Researcher: The target is the N-acetyltransferase GCN5 from Bacillota: MNIRLIEYKDNSSIEHIIRVCLIEFGGNREGLAWADASMHDLYHYYKEPNRAYWIVEEDGKVLGGCGIAPFAESDQVCELQKMYLSTSIRGSGIAVELLQTALDFAALHYKQCYLETLQSMHAANRFYRKNGFTLLESPLGGSEHFACDAWYIKSLEH

The starting design is a 75-residue minibinder: QQEFYYAMTLVEPSDDPKENFKKIMDFLDYAYKKGILSEEQYKELMQKAQDLYDQNPDATMSDYYRMGFDYFKNQ

How does it sit?

Modeller: All structures and binding effects here are computed predictions, not laboratory measurements. Binder helix 1 rests against target I23, R19 and W34, and the following loop covers target S12 and H16. Binder T60 and helix 4 hydrogen-bond to target S12, and that helix also meets target E15, R19, W34 and H40.

Researcher: How does binding shift, if at all, with Q2M+P13E+F69L?

Modeller: Binder Q2 in helix 1 grazes target N28 and R29, loop P13 lies against target S12 and H16, and F69 in helix 4 against target R19, W34 and H40. Predicted binding shifts sharply downward, with no reliable placement. Losing proline's rigidity or the aromatic ring could be responsible.

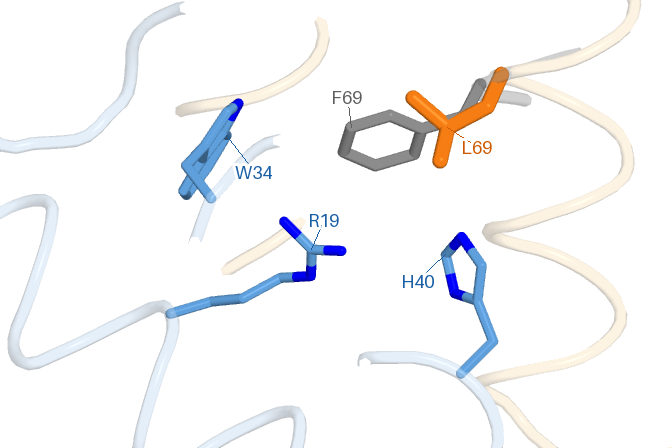
F69L overlaid on the earlier pose, with the old side chain gray, the new one orange, and target R19, W34 and H40 blue. Each close-up shows one of several predicted models, with close polar atoms joined by dashes; some don't hold up in repeat predictions, and the text doesn't count them.

Researcher: Is Q2E+Y6I+V11L a better binder than the starting design?

Modeller: Besides Q2, this replaces Y6, which leans on target I23 from helix 1, and loop V11, which brushes target H16. It is predicted to bind better and becomes the working design. E2 hydrogen-bonds to target N28, I6 retains the I23 contact, and target H16 gains a backbone hydrogen bond with L11 and another bond with binder Y65. These bonds probably help, though no replacement earns sole credit.

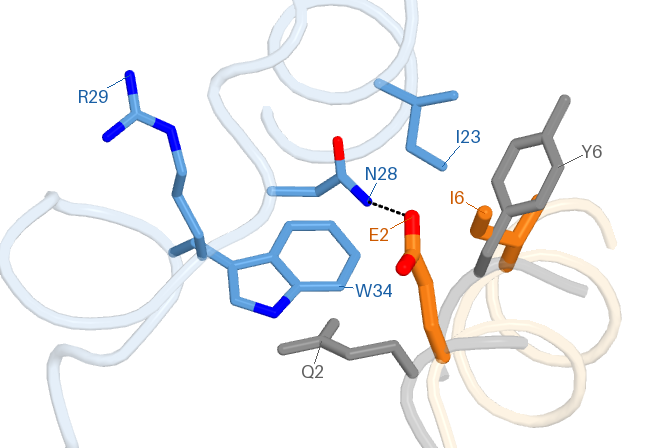
Y6I and Q2E with target I23, N28, R29 and W34.

Researcher: What happens to affinity with T9I+E12N+P13N?

Modeller: T9 in helix 1 has a backbone hydrogen bond with target H16 and touches target R19. Loop E12, beside P13, grazes target H16 and K61. Predicted affinity falls steeply. The binder's position becomes uncertain, so contacts cannot identify the cause.

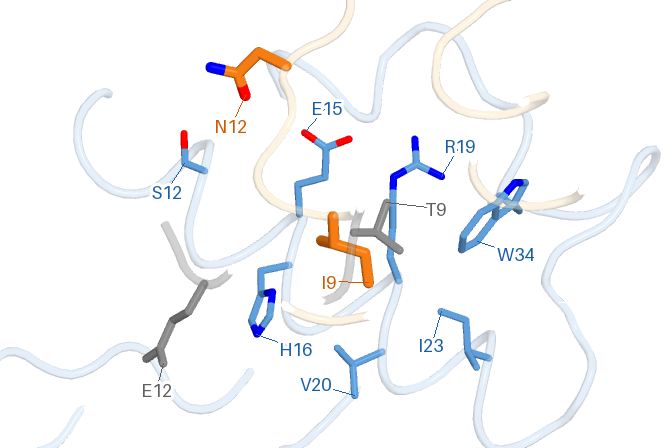
T9I and E12N with target H16, R19 and W34.

Researcher: Is R66V predicted to be the better binder?

Modeller: R66 in helix 4 lies against target H40. The variant is predicted much worse and finds no dependable pose. Valine may be too short to reach H40, and it also suits helices less well.

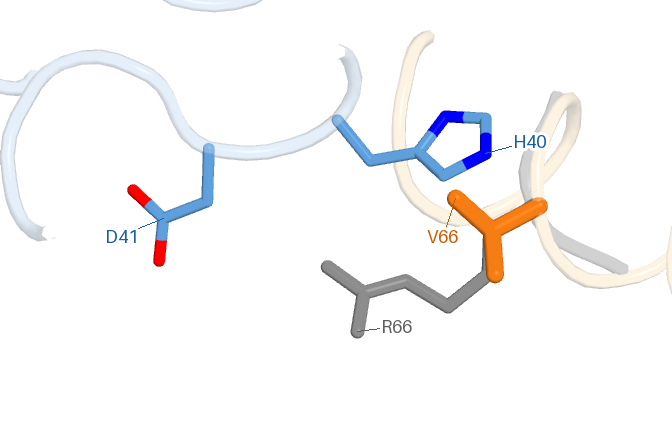
R66V overlaid on the earlier pose, with target H40 and D41.

Researcher: Does E2A leave binding unchanged?

Modeller: E2 supplies the hydrogen bond to target N28. Modelled binding goes down. Alanine makes no lasting contact, suggesting that a polar side chain within reach of N28 is useful.

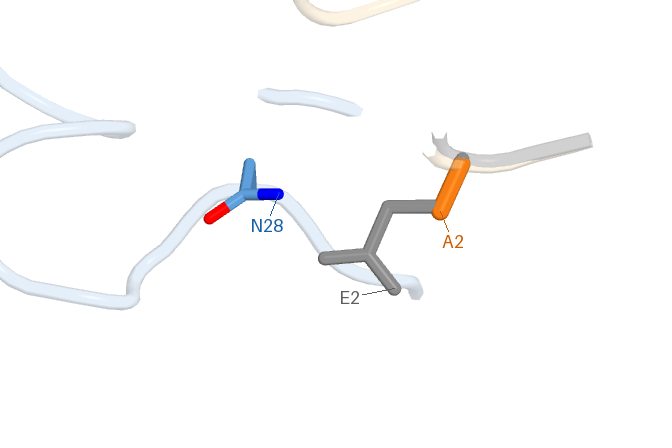
E2A with target N28.

Researcher: Does E12I+M61V+Y65F build on, match or undermine the working design?

Modeller: E12 skims target H16 and K61. In helix 4, M61 has a backbone hydrogen bond with target S12, while Y65 touches target E15 and bonds to H16. The variant severely undermines predicted binding, leaving no trustworthy pose. Removing tyrosine's hydrogen-bond donor or putting branched valine into the helix might contribute.

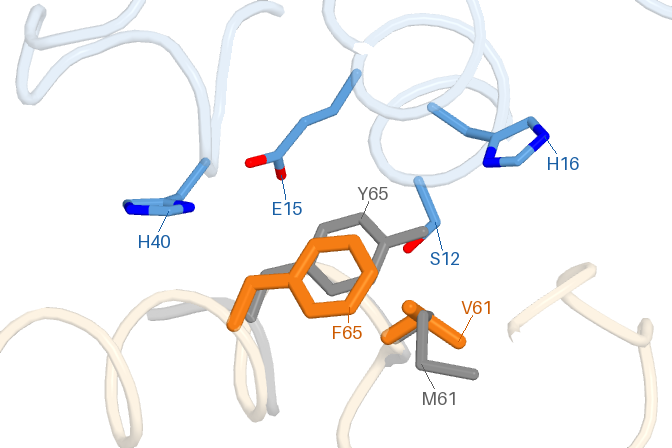
Y65F and M61V overlaid on the earlier pose, with target S12, E15, H16 and H40.

Researcher: How does binding shift, if at all, with T9W+P13Y+S62Y?

Modeller: T9 and P13 both meet target H16. S62 in helix 4 hydrogen-bonds to target S12 and E15 and rests against H40. Computed binding shifts far downward, and placement is unresolved. Three large rings may crowd a close interface.

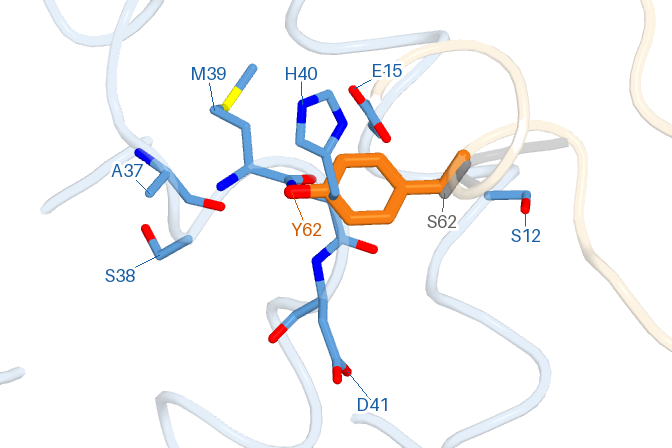
S62Y overlaid on the earlier pose, with target S12, E15 and H40.

Researcher: Is S62D alone a better binder than the working design?

Modeller: It replaces just that serine bonded to target S12 and E15. It is a far poorer binder in the prediction, without a settled pose. Aspartate probably brings negative charge too near E15 and cannot donate a hydrogen bond as serine's hydroxyl does.

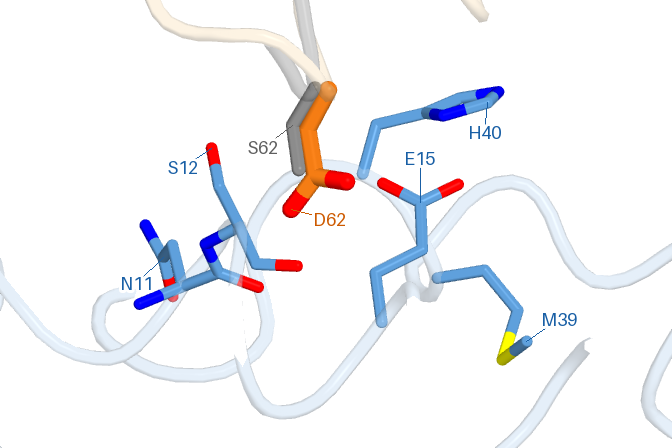
S62D overlaid on the earlier pose, with target S12, E15 and H40.

Researcher: What happens to affinity with T9Y+L11V+P13T?

Modeller: T9 and L11 have backbone hydrogen bonds with target H16, which P13 covers along with S12. Expected affinity falls sharply, and no clear arrangement emerges. Bulk at position 9 or a looser loop could disturb the fit around H16.

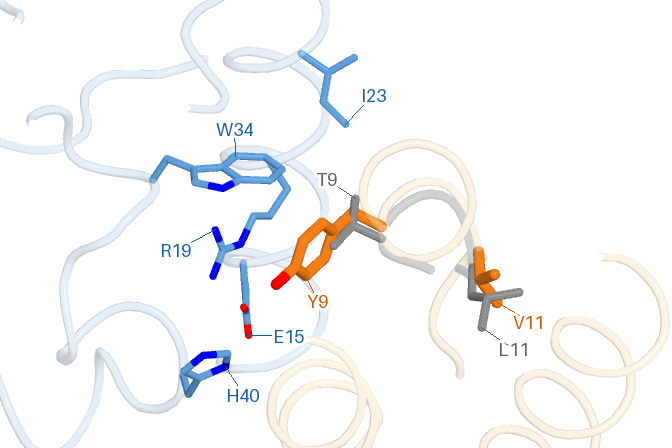
T9Y and L11V with target E15, R19, I23 and W34.

Researcher: Is T9L+S62H+R66N predicted to be the better binder?

Modeller: T9 meets target H16 and R19, S62 bonds to target S12 and E15, and both S62 and R66 touch target H40. The variant is predicted far worse, with its docking uncertain. Positions 62 and 66 are each sensitive alone, so leucine need not be at fault.

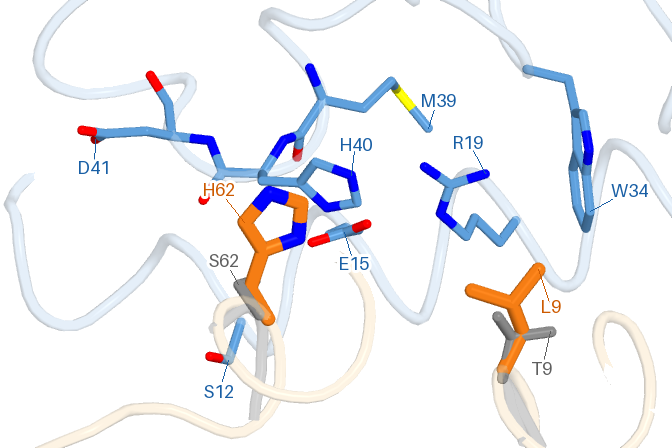
S62H and T9L overlaid on the earlier pose, with target S12, E15, R19 and H40.

Researcher: Does E2N leave binding unchanged?

Modeller: This again replaces the glutamate bonded to target N28. Predicted binding is about unchanged, and the working design keeps E2. Asparagine only brushes N28, so a polar group there may suffice without the charge or a steady hydrogen bond.

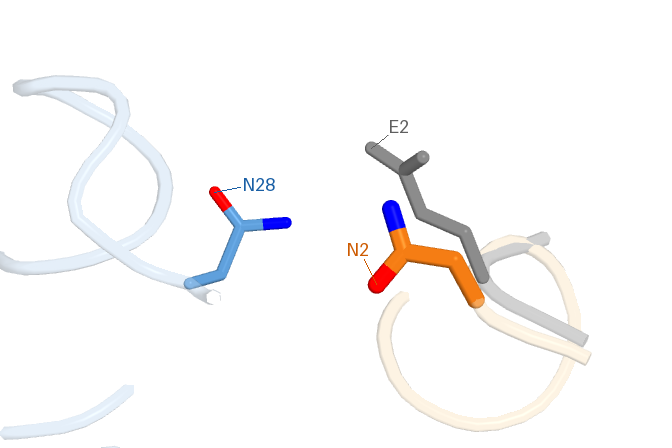
E2N with target N28.

Researcher: Does M61Q+S62D+K73R build on, match or undermine the working design?

Modeller: M61 and S62 bond to target S12, S62 also to E15, while K73, further along helix 4, has no regular target partner. The variant greatly undermines modelled binding and has no reliable pose. S62D alone does likewise, so it could explain the loss.

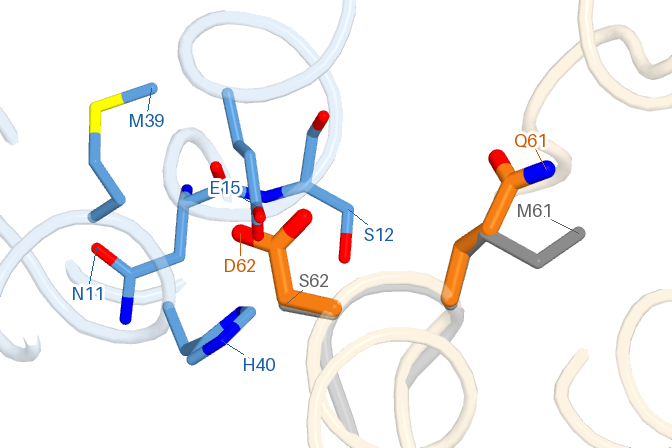
S62D and M61Q overlaid on the earlier pose, with target S12, E15 and H40.

Researcher: How does binding shift, if at all, with T9V+F21L+Y65W?

Modeller: T9 contacts target H16 and R19, Y65 contacts target E15 and H16, and F21 in helix 2 has no steady target contact. Predicted binding hardly shifts, so the variant is not kept. V9 lies against target R19 and W34, W65 against target S12, E15 and H16, and L21 stays clear. The backbone bond with H16 passes from binder L11 to L10, which also meets target I23, and binder E12 settles against H16. Binder positions 9, 60 and 65 lose their hydrogen bonds, so gains and losses may cancel.

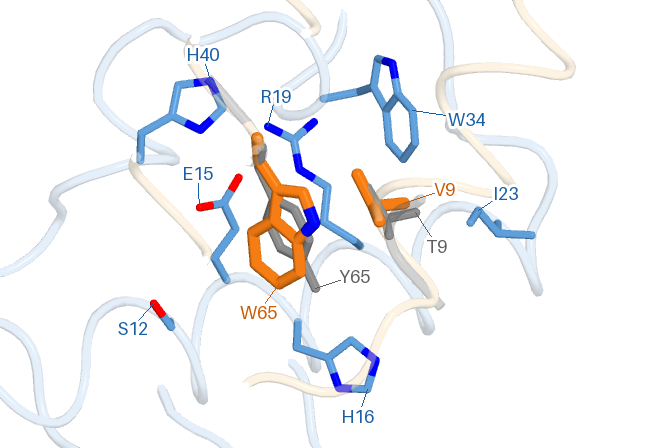
T9V and Y65W with target S12, E15, H16, R19 and W34.

Researcher: Is M61S a better binder than the working design?

Modeller: M61 has the backbone hydrogen bond with target S12. The variant is predicted to be a much poorer binder. Serine loses that bond and scarcely reaches S12. Methionine's hydrophobic bulk may hold the start of helix 4 in position.

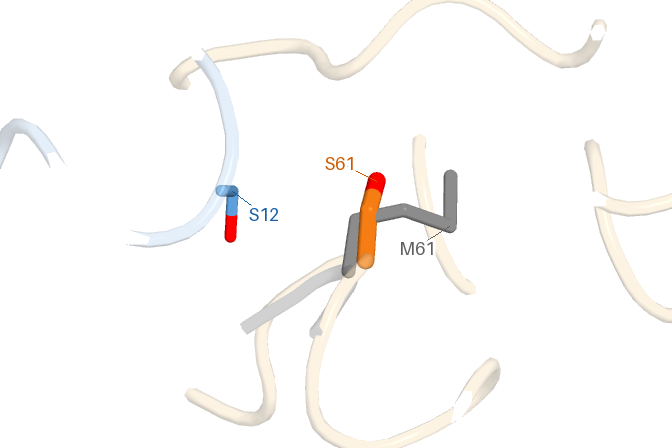
M61S with target S12.

Researcher: What happens to affinity with L10E?

Modeller: L10 in helix 1 lightly touches target H16 and V20. Predicted affinity rises, and L10E joins the working design. E10 merely grazes H16, so the contacts do not explain the gain.

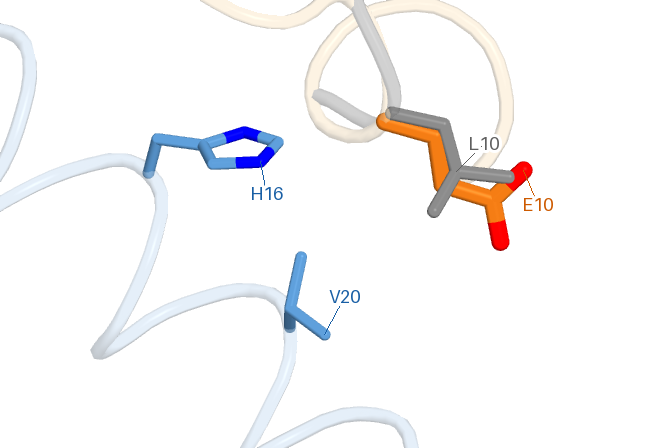
L10E with target H16 and V20.

Researcher: Is T9V alone predicted to be the better binder?

Modeller: T9 has its backbone bond with target H16 and leans on R19. The variant is predicted better and is carried forward. V9 keeps both contacts. Swapping a hydroxyl for a methyl preserves the size and may better suit the hydrocarbon stretch of R19.

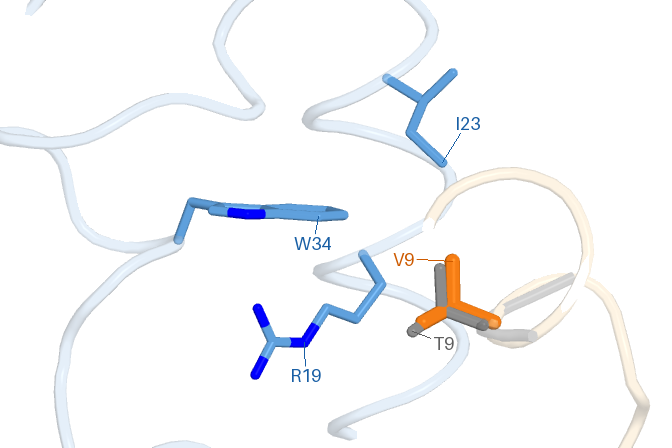
T9V with target R19, I23 and W34.

Researcher: Which design is best overall?

Modeller: The one carrying Q2E+Y6I+T9V+L10E+V11L, predicted to bind far better than the start, with a confidently modelled interface: QEEFYIAMVELEPSDDPKENFKKIMDFLDYAYKKGILSEEQYKELMQKAQDLYDQNPDATMSDYYRMGFDYFKNQ

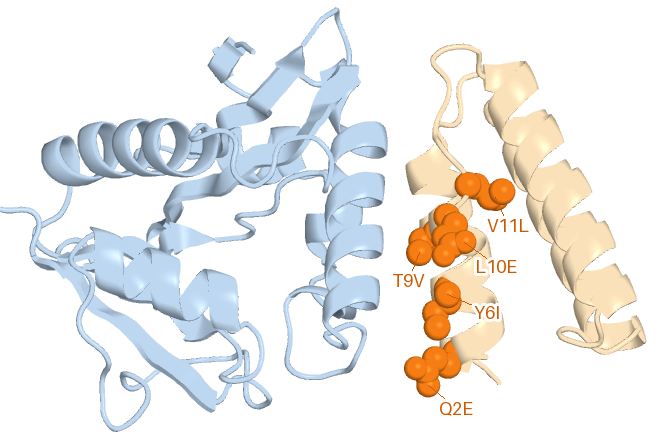
The final complex, with the target pale blue, the binder pale orange, and side chains that differ from the start as orange spheres.

Researcher: What does this target want from a binder?

Modeller: The predictions favor hydrogen bonds to target S12, E15 and H16, flanked by packing. In and beside binder helix 4, that means T60, a long hydrophobic M61, a small hydroxyl-bearing S62 and a long R66 against target H40. Aromatic Y65 and F69 complete that face, though neither is varied alone.

In binder helix 1, they favor a polar residue at 2 near target N28, compact valine at 9 against target R19, and glutamate at 10. Binder Y5 and I6 cover target W34 and I23, while L11 and P13 hold the loop against target H16.

They disfavor alanine at 2, serine at 61, aspartate at 62 and valine at 66. Large side chains at 9 or 62 and replacing P13 also look risky, although that evidence comes only from combined replacements.